User: Which surface does this minibinder cover on its target, a DUF5011 domain-containing protein from Streptococcus?

Target sequence: MYTKDGTEKQNLVNVGWKYEGIGWYAPTEGSSVYRLYNSNAGDHHYTLSKKEKDNLVKVGWKYEGIGWYSADTTTGEKLYRAYNPNARAGSHNYTRSWEEQSSLIKVGWKDEGIAWYGIKQANPTITGVSDTVLNQTTESIDSLKGVKATDFLGKTLKVTVSGEINYKVAGTYTLTYTAVDSYGNKATKTRKVTVKAVANPTITGVSDTTISQTTAAFDAKKGIVAKDSTGKEISYQVSGEVNTKK

Starting binder: LPEIFREYGLTEEDLVVLAEVAAKLREGKEESEFTEEEQALMRRIEEEARRQGFSPSLFPSLFEYFIRQLAAYLREKGEPADPAEFAREFR

Here is the predicted structure of the unmutated complex.
């Protein structure tokens, strides 16, 4: 089974695309971009024009079929073409950047306008990253819990995280989340993690107490509760003696 | 005269000029080294190429095609197939 999107899409990304760091992708359907080959010059030519395709065959070019499809003119990303009249082969430049196209025109390349449209790319989306406050009693957190990323087509991406948190030291820490799609597009987001110092334990219920000589036994722990800063009951000790006979 | 020449509006009378263009193109001559007549012929071919839907980037390959066709036609007619030699004889 032949898929026009798979192999040719990868080849075009690998070949046409190094100078912007991100290639373009052809959709699986749309207007046909015809491919022709001239064995005398060793060149390929690509065109949306059936008229140009048919007439090139008349002058010795070999029609090689539909190379790929162009995306919709309203939703796709323009691919500009420029021609260097001083070159025999490799005389075309294709770019998604109007700035690059404009620069080539300024140094004498001919503007051939929009060649076709690629699928519009965008950076990934990272969700689930929000600042967090922890107490020093926290042993650790799962930095990736609830964090998701998708590419511009909605495909799930792996998220990596960097940064260190010392859960024992109060302070502010930064975690950085990164997602990179298979097209080279990248997104980052940061999370501020604040580790709050724990307050000293509290002891409640302590008061001076007067007892009589007839008191049989005194319970120094009665009514006393010790709690840490999170409200959790903790152990405590009592020292000293009470003489009830005297 | 081959049909493709007629489609581009070329006549037998244009062959000497085309041969001169061919010789100069093979020598790598610059535009200033072409006569007005040679430039006019090139423009005529380019104008028809545009009507055929060709982008300008294809013009060098189109000229190479015509040069090859000219050589073949001259051989068929028993004329010198080398454009420079043909042009000298019929200039």
């Amino acid at each position: 089974m032949y898929t026009k999107d798979g192999t040719e899409k990868q080849n075009l990304v690998n070949v046409g695309w190094k100078y912007e760091g991100i290639g373009w992708y052809a959709p699986t359907e749309g207007s046909s971009v015809y491919r022709l080959y001239n064995s005398n010059a060793g060149d390929h030519h690509y065109t949306l024009s059936k008229k140009e395709k048919d007439n090139l065959v008349k002058v010795g070019w070999k029609y090689e079929g539909i190379g790929w499809y162009s995306a919709d003119t309203t939703t796709g990303e323009k691919l500009y073409r420029a021609y260097n009249p001083n070159a025999r082969a490799g005389s075309h430049n294709y770019t998604r950047s109007w700035e690059e196209q404009s620069s080539l025109i300024k140094v004498g390349w001919k503007d051939e306008g929009i060649a076709w449209y690629g699928i519009k790319q965008a950076n990934p989306t990272i969700t689930g990253v929000s600042d967090t406050v922890l107490n020093q009693t926290t042993e650790s957190i799962d930095s990736l819990k609830g964090v998701k990323a998708t590419d511009f087509l909605g495909k799930t991406l792996k998220v990596t995280v960097s940064g260190e948190i010392n859960y024992k030291v109060a302070g502010t820490y930064t975690l950085t989340y990164t997602a990179v799609d298979s097209y080279g597009n990248k997104a980052t987001k940061t999370r501020k993690v604040t580790v709050k110092a724990v307050a000293n334990p509290t002891i409640t219920g302590v008061s001076d107490t007067t007892i009589s000589q007839t008191t049989a036994a005194f319970d120094a722990k009665k009514g006393i509760v010790a709690k840490d800063s999170t409200g959790k009951e903790i152990s405590y000790q009592v020292s000293g003696e009470v003489n009830t006979k005297k | 005269l081959p049909e493709i020449f007629r489609e581009y509006g070329l006549t037998e009378e244009d062959l000497v000029v085309l041969a001169e263009v061919a010789a100069k193109l093979r020598e790598g001559k610059e535009e200033s080294e072409f006569t007005e007549e040679e430039q006019a012929l090139m423009r005529r071919i380019e104008e028809e190429a545009r009507r055929q839907g060709f982008s300008p980037s294809l013009f060098p390959s189109l000229f190479e095609y015509f040069i090859r066709q000219l050589a073949a036609y001259l051989r068929e007619k028993g004329e010198p197939a080398d454009p420079a030699e043909f042009a000298r004889e019929f200039r």

Model: It covers a target helix bearing E52, N55, L56 and V59, nearby strand residues H45, Y83, H92 and E112, and loop residues N40 and W61. Most contacts come from the binder's fourth helix and the loop before it. Structures and binding effects here are computed, not measured, and may be mistaken. Each variant is compared with the template, the best design so far.

User: What does S57I do, in the fourth helix?

Model: It is predicted to impair binding. The binder's serine lies against target Y83 and H92, hydrogen-bonding to H92 and, through its backbone, to E112. Isoleucine has no hydroxyl and adds bulk, either of which may explain why the variant finds no reliable placement.

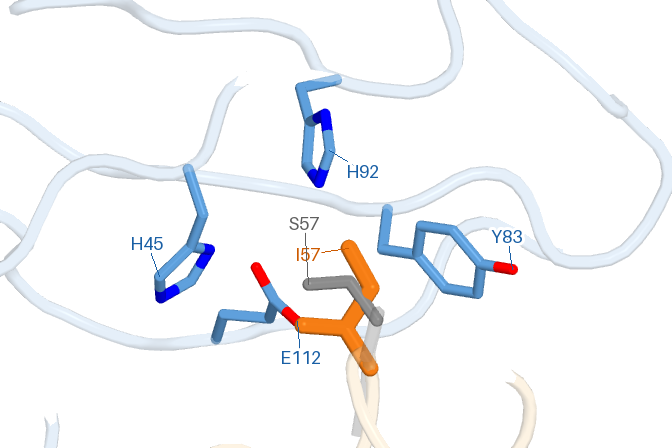
S57I beside target H45, Y83, H92 and E112, with the old side chain gray, the new one orange and target residues blue. Only one of the repeated predictions is pictured each time, with dashes for its possible hydrogen bonds; a bond that most other predictions lack is treated as absent in the text.

User: And G53K, F54R and S57W together?

Model: This variant is less likely to bind, by the model. In the binder's loop, G53 only grazes target K51 and E52, while F54 rests on target N55, L56 and V59. The changes add charges there and a large ring at 57. The resulting pose is uncertain, and no single change can be blamed.

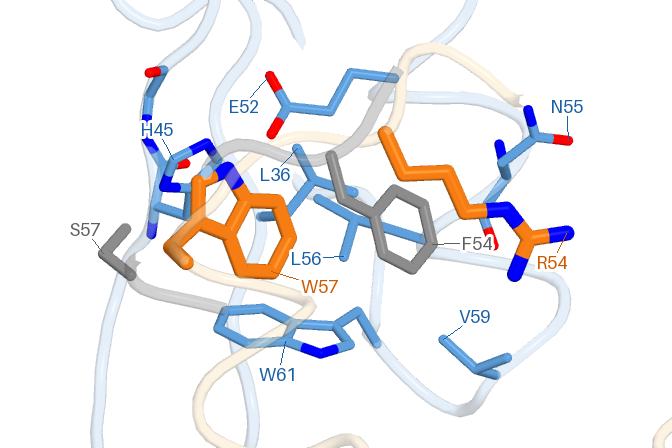
S57W and F54R laid onto the template's pose, near target H45, E52, N55, L56 and V59.

User: What about L58F?

Model: Predicted binding is reduced. The binder's leucine, in the fourth helix, nestles among target H45, E52, L56 and W61. A rigid phenyl ring may fit poorly there, though no dependable pose emerges to confirm that.

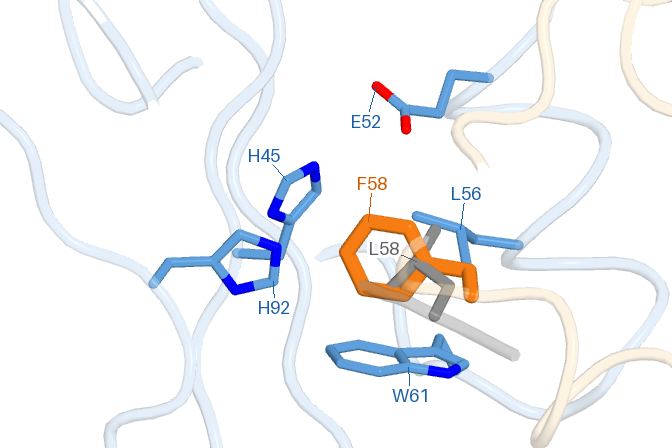
L58F among target H45, E52, L56, W61 and H92.

User: Does R51N, in the third helix, matter?

Model: Predicted binding is essentially unchanged. Binder residue 51 hydrogen-bonds to target K51 through its backbone, which asparagine does just as arginine does.

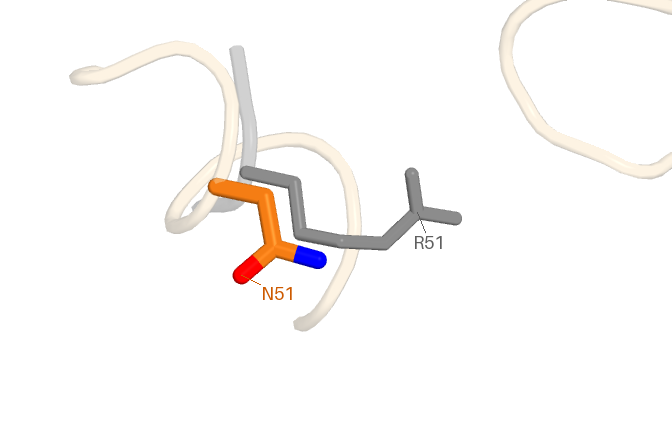
R51N, with no target residue close enough to draw.

User: And R51H?

Model: The variant is about as likely to bind, by the model. The same backbone bond persists, suggesting that this side chain matters little. Binder S57 gains a hydrogen bond to target E112, with no evident benefit.

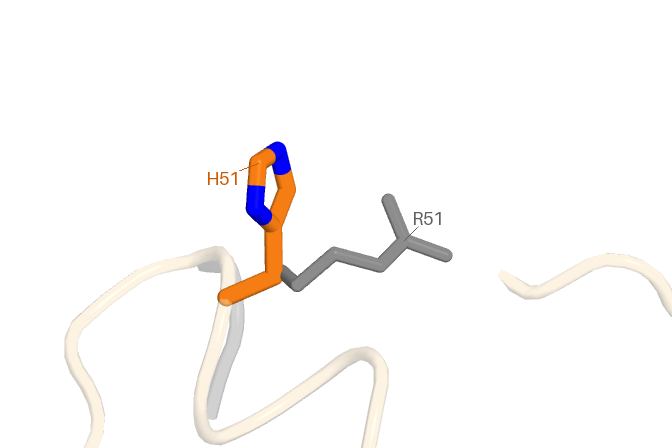
R51H, with no target residue near enough to show.

User: How does L58T fare?

Model: It is predicted to improve binding greatly, and becomes the template. Threonine still touches target H45 and L56 but gives up leucine's contacts with E52 and W61. Elsewhere, binder S55 meets target E112, binder P56 meets target K110, and binder S57 adds a hydrogen bond to E112, while binder I4, Q52 and S57 lose some packing. Replacing leucine may let this stretch settle against the target's strands.

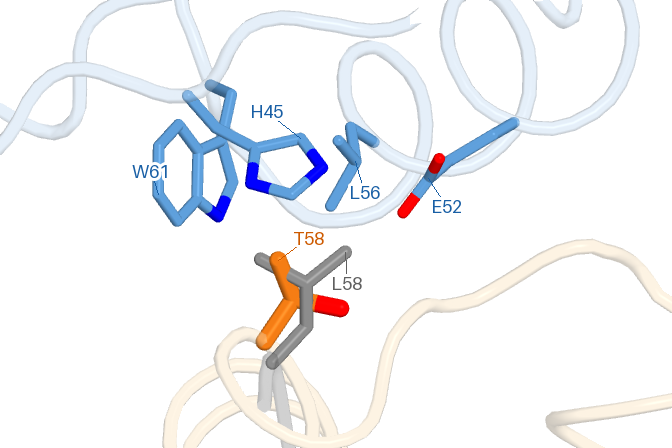
L58T among target H45, E52, L56 and W61.

User: What happens with P56Y?

Model: Predicted binding stays about level. Early in the binder's fourth helix, proline touches target K110 and E112. Tyrosine keeps both, reaches D111 and makes a backbone hydrogen bond to E112, but the added contact brings no clear gain.

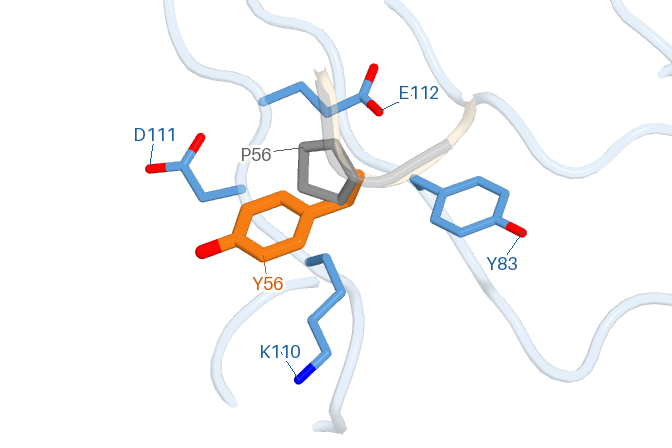
P56Y beside target Y83, K110, D111 and E112.

User: And R68F, farther along that helix?

Model: The variant is far less likely to bind, by the model. Binder R68 only brushes target N40 and V59 in the template, yet phenylalanine leaves the complex without a trustworthy pose. Such light contacts don't explain so large an effect.

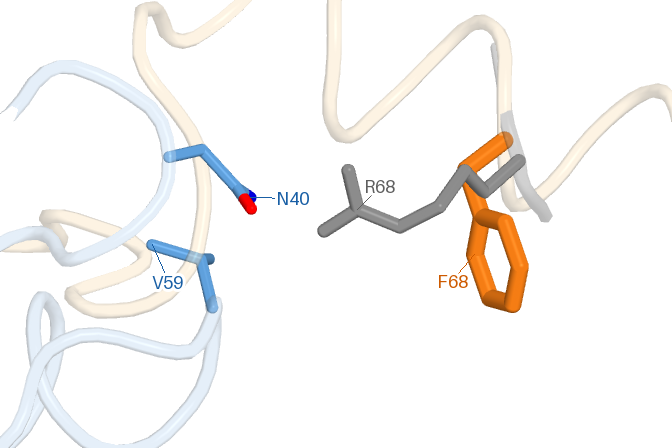
R68F laid onto the template's pose, near target N40 and V59.

User: What does S57A do?

Model: It is predicted to impair binding. Alanine keeps the contact with target Y83 and the backbone bond to target E112, but loses serine's side-chain hydrogen bonds to H92 and E112. Since only the hydroxyl is removed, those bonds probably matter.

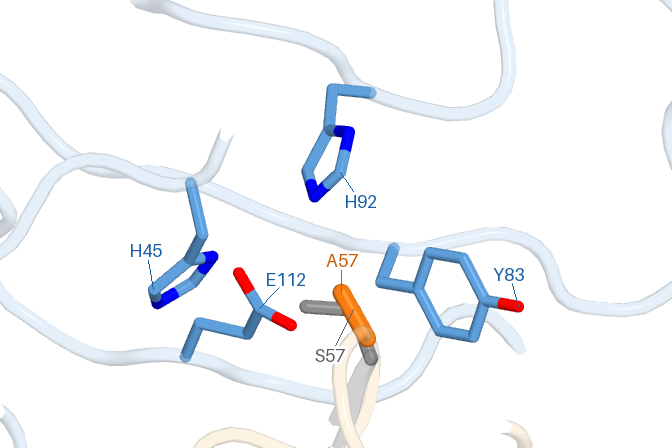
S57A beside target H45, Y83, H92 and E112.

User: What about F54R alone?

Model: Predicted binding falls sharply. The binder's phenylalanine covers target N55, L56 and V59, a largely nonpolar patch that probably suits a charged group badly. With arginine, no convincing pose is found.

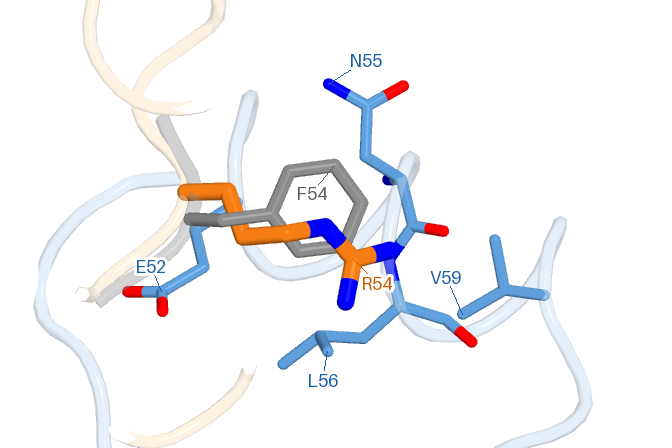
F54R laid onto the template's pose, near target E52, N55, L56 and V59.

User: And S57R?

Model: It is predicted to impair binding severely. Arginine forms a salt bridge with target D43, bonds to the backbone of target H44 and keeps a bond to H92, while binder T58 gains one to target E52. However, the side-chain bond to target E112 disappears, as does binder S55's bond to target R81. The serines' compact network seems worth more than the new contacts.

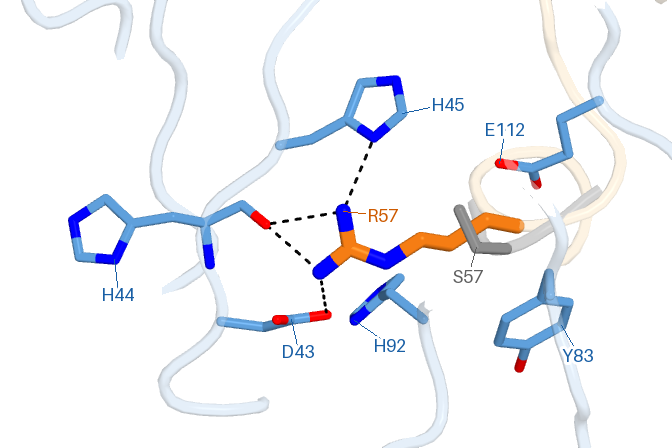
S57R among target D43, H44, H45, Y83, H92 and E112.

User: How does T58N compare?

Model: Predicted binding is reduced. Like threonine, asparagine touches target H45 and L56, and it adds hydrogen bonds to H45 and E52. The contacts don't account for the decline, though the new bonds may not repay the cost of stripping water from this amide.

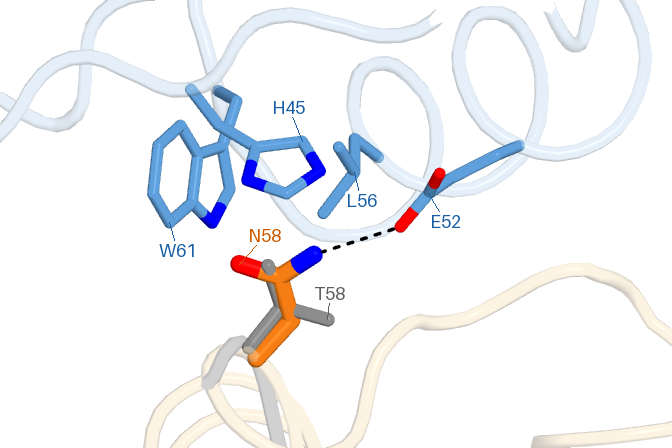
T58N among target H45, E52, L56 and W61.

User: What about P56S?

Model: It makes little difference to predicted binding. Serine retains proline's contacts with target K110 and E112 and adds a backbone bond to E112, while binder T58 bonds to target E52. Position 56 apparently accepts quite different side chains.

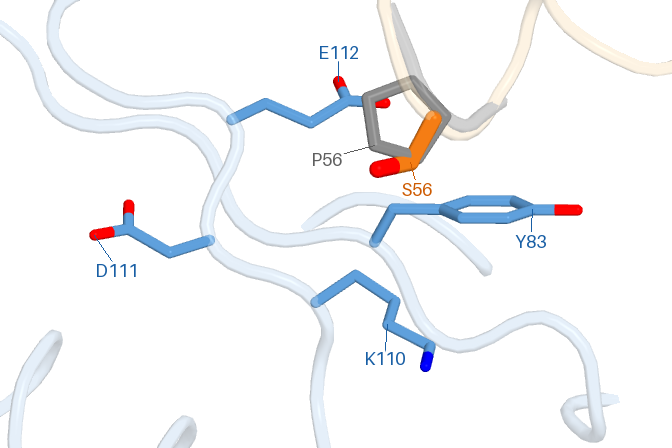
P56S beside target Y83, K110, D111 and E112.

User: And Y65I, in the fourth helix?

Model: This variant is less likely to bind, by the model. Both residues lean on target V59, and binder S55 even gains a hydrogen bond to target H45. The contacts give no clear cause, but a broad aromatic ring may cover the valine better.

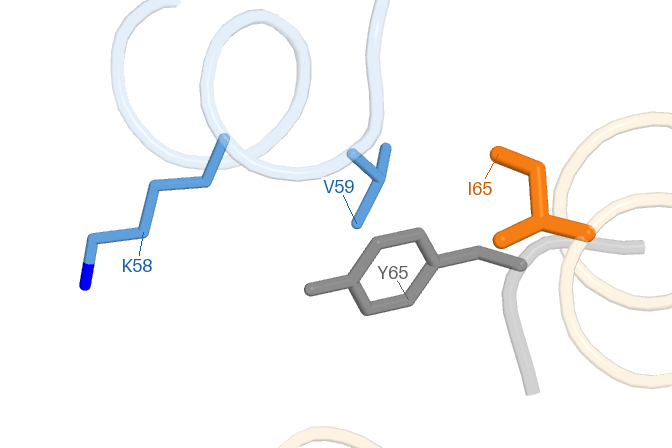
Y65I beside target K58 and V59.

User: What does F54I do?

Model: Predicted binding is improved, and this becomes the template, with T58 retained. Isoleucine stays against target N55 and L56 but leaves V59. Packing returns between binder I4 and target V59, binder Q52 and target N55, and binder S57 and target H92. A smaller hydrophobic side chain may let these neighbors move closer.

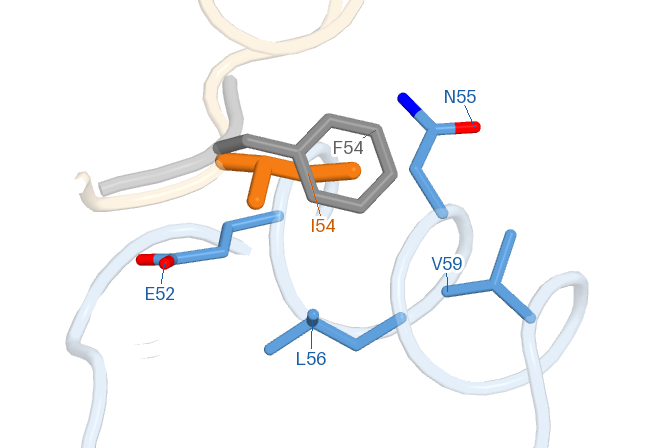
F54I beside target E52, N55, L56 and V59.

User: And T58Q, F59Y and Y65W together?

Model: They are predicted to improve binding, and all are carried forward. Binder T58 touches target H45, L56 and W61 in the template; glutamine keeps the first two contacts and hydrogen-bonds to H45 and W61, perhaps because it reaches farther than asparagine. Binder residue 59 has no lasting target contact before or after. Binder W65 still rests on target V59 and bonds to its backbone, replacing tyrosine's bond to the target K58 backbone and its contact with G60. Binder S61 gains a bond to target N38, while binder S57 loses packing against target H92. The gain cannot be assigned to any one change.

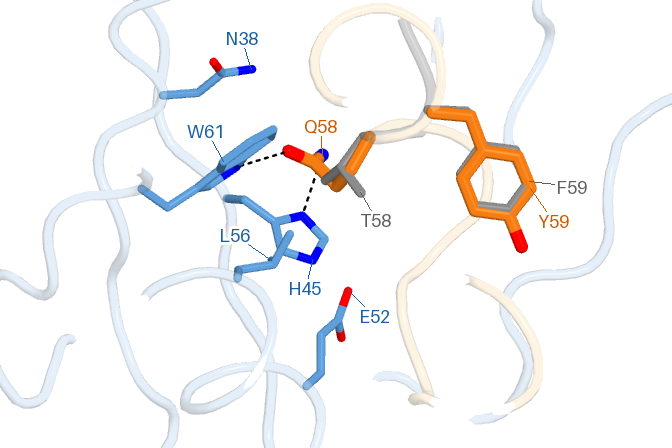
T58Q and F59Y, with target N38, H45, E52, L56 and W61.

User: Which design comes out best overall?

Model: That variant, which differs from the start by F54I, L58Q, F59Y and Y65W. It is far more likely to bind, by the model, and its interface is confidently predicted.

Final binder: LPEIFREYGLTEEDLVVLAEVAAKLREGKEESEFTEEEQALMRRIEEEARRQGISPSQYPSLFEWFIRQLAAYLREKGEPADPAEFAREFR

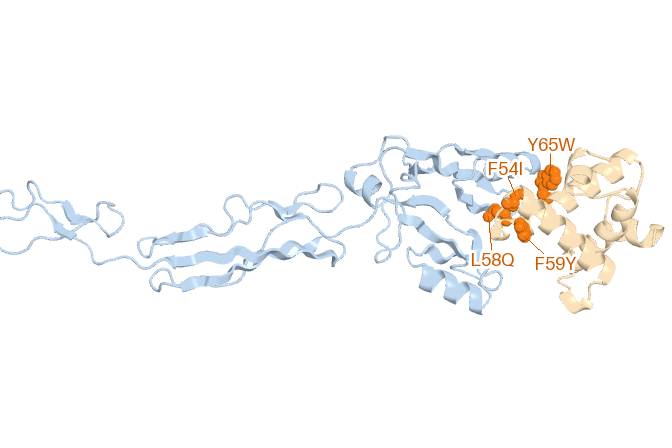
The final complex, with the target pale blue, the binder pale orange and side chains that differ from the start as orange spheres.

User: So what does this target want from a binder?

Model: The predictions favor an interface carried by binder positions 54, 57, 58 and 65. Position 54 suits a hydrophobic residue against target N55 and L56, with isoleucine ahead of phenylalanine. Position 57 favors serine, bonding to target H92 and E112, alongside binder S55 bonding to target R81. At 58, beside target H45 and L56, threonine does well, as does glutamine with its accompanying changes. Position 65 seems to prefer an aromatic ring over target V59. Arginine is worth keeping at 68, where it bonds to target N40 in the final design, while 51 and 56 tolerate the substitutions tried.

The predictions argue against arginine at 54, larger side chains or loss of the hydroxyl at 57, leucine, phenylalanine or asparagine at 58, isoleucine at 65 and phenylalanine at 68. Extra hydrogen bonds or salt bridges do not by themselves improve predicted binding on this surface.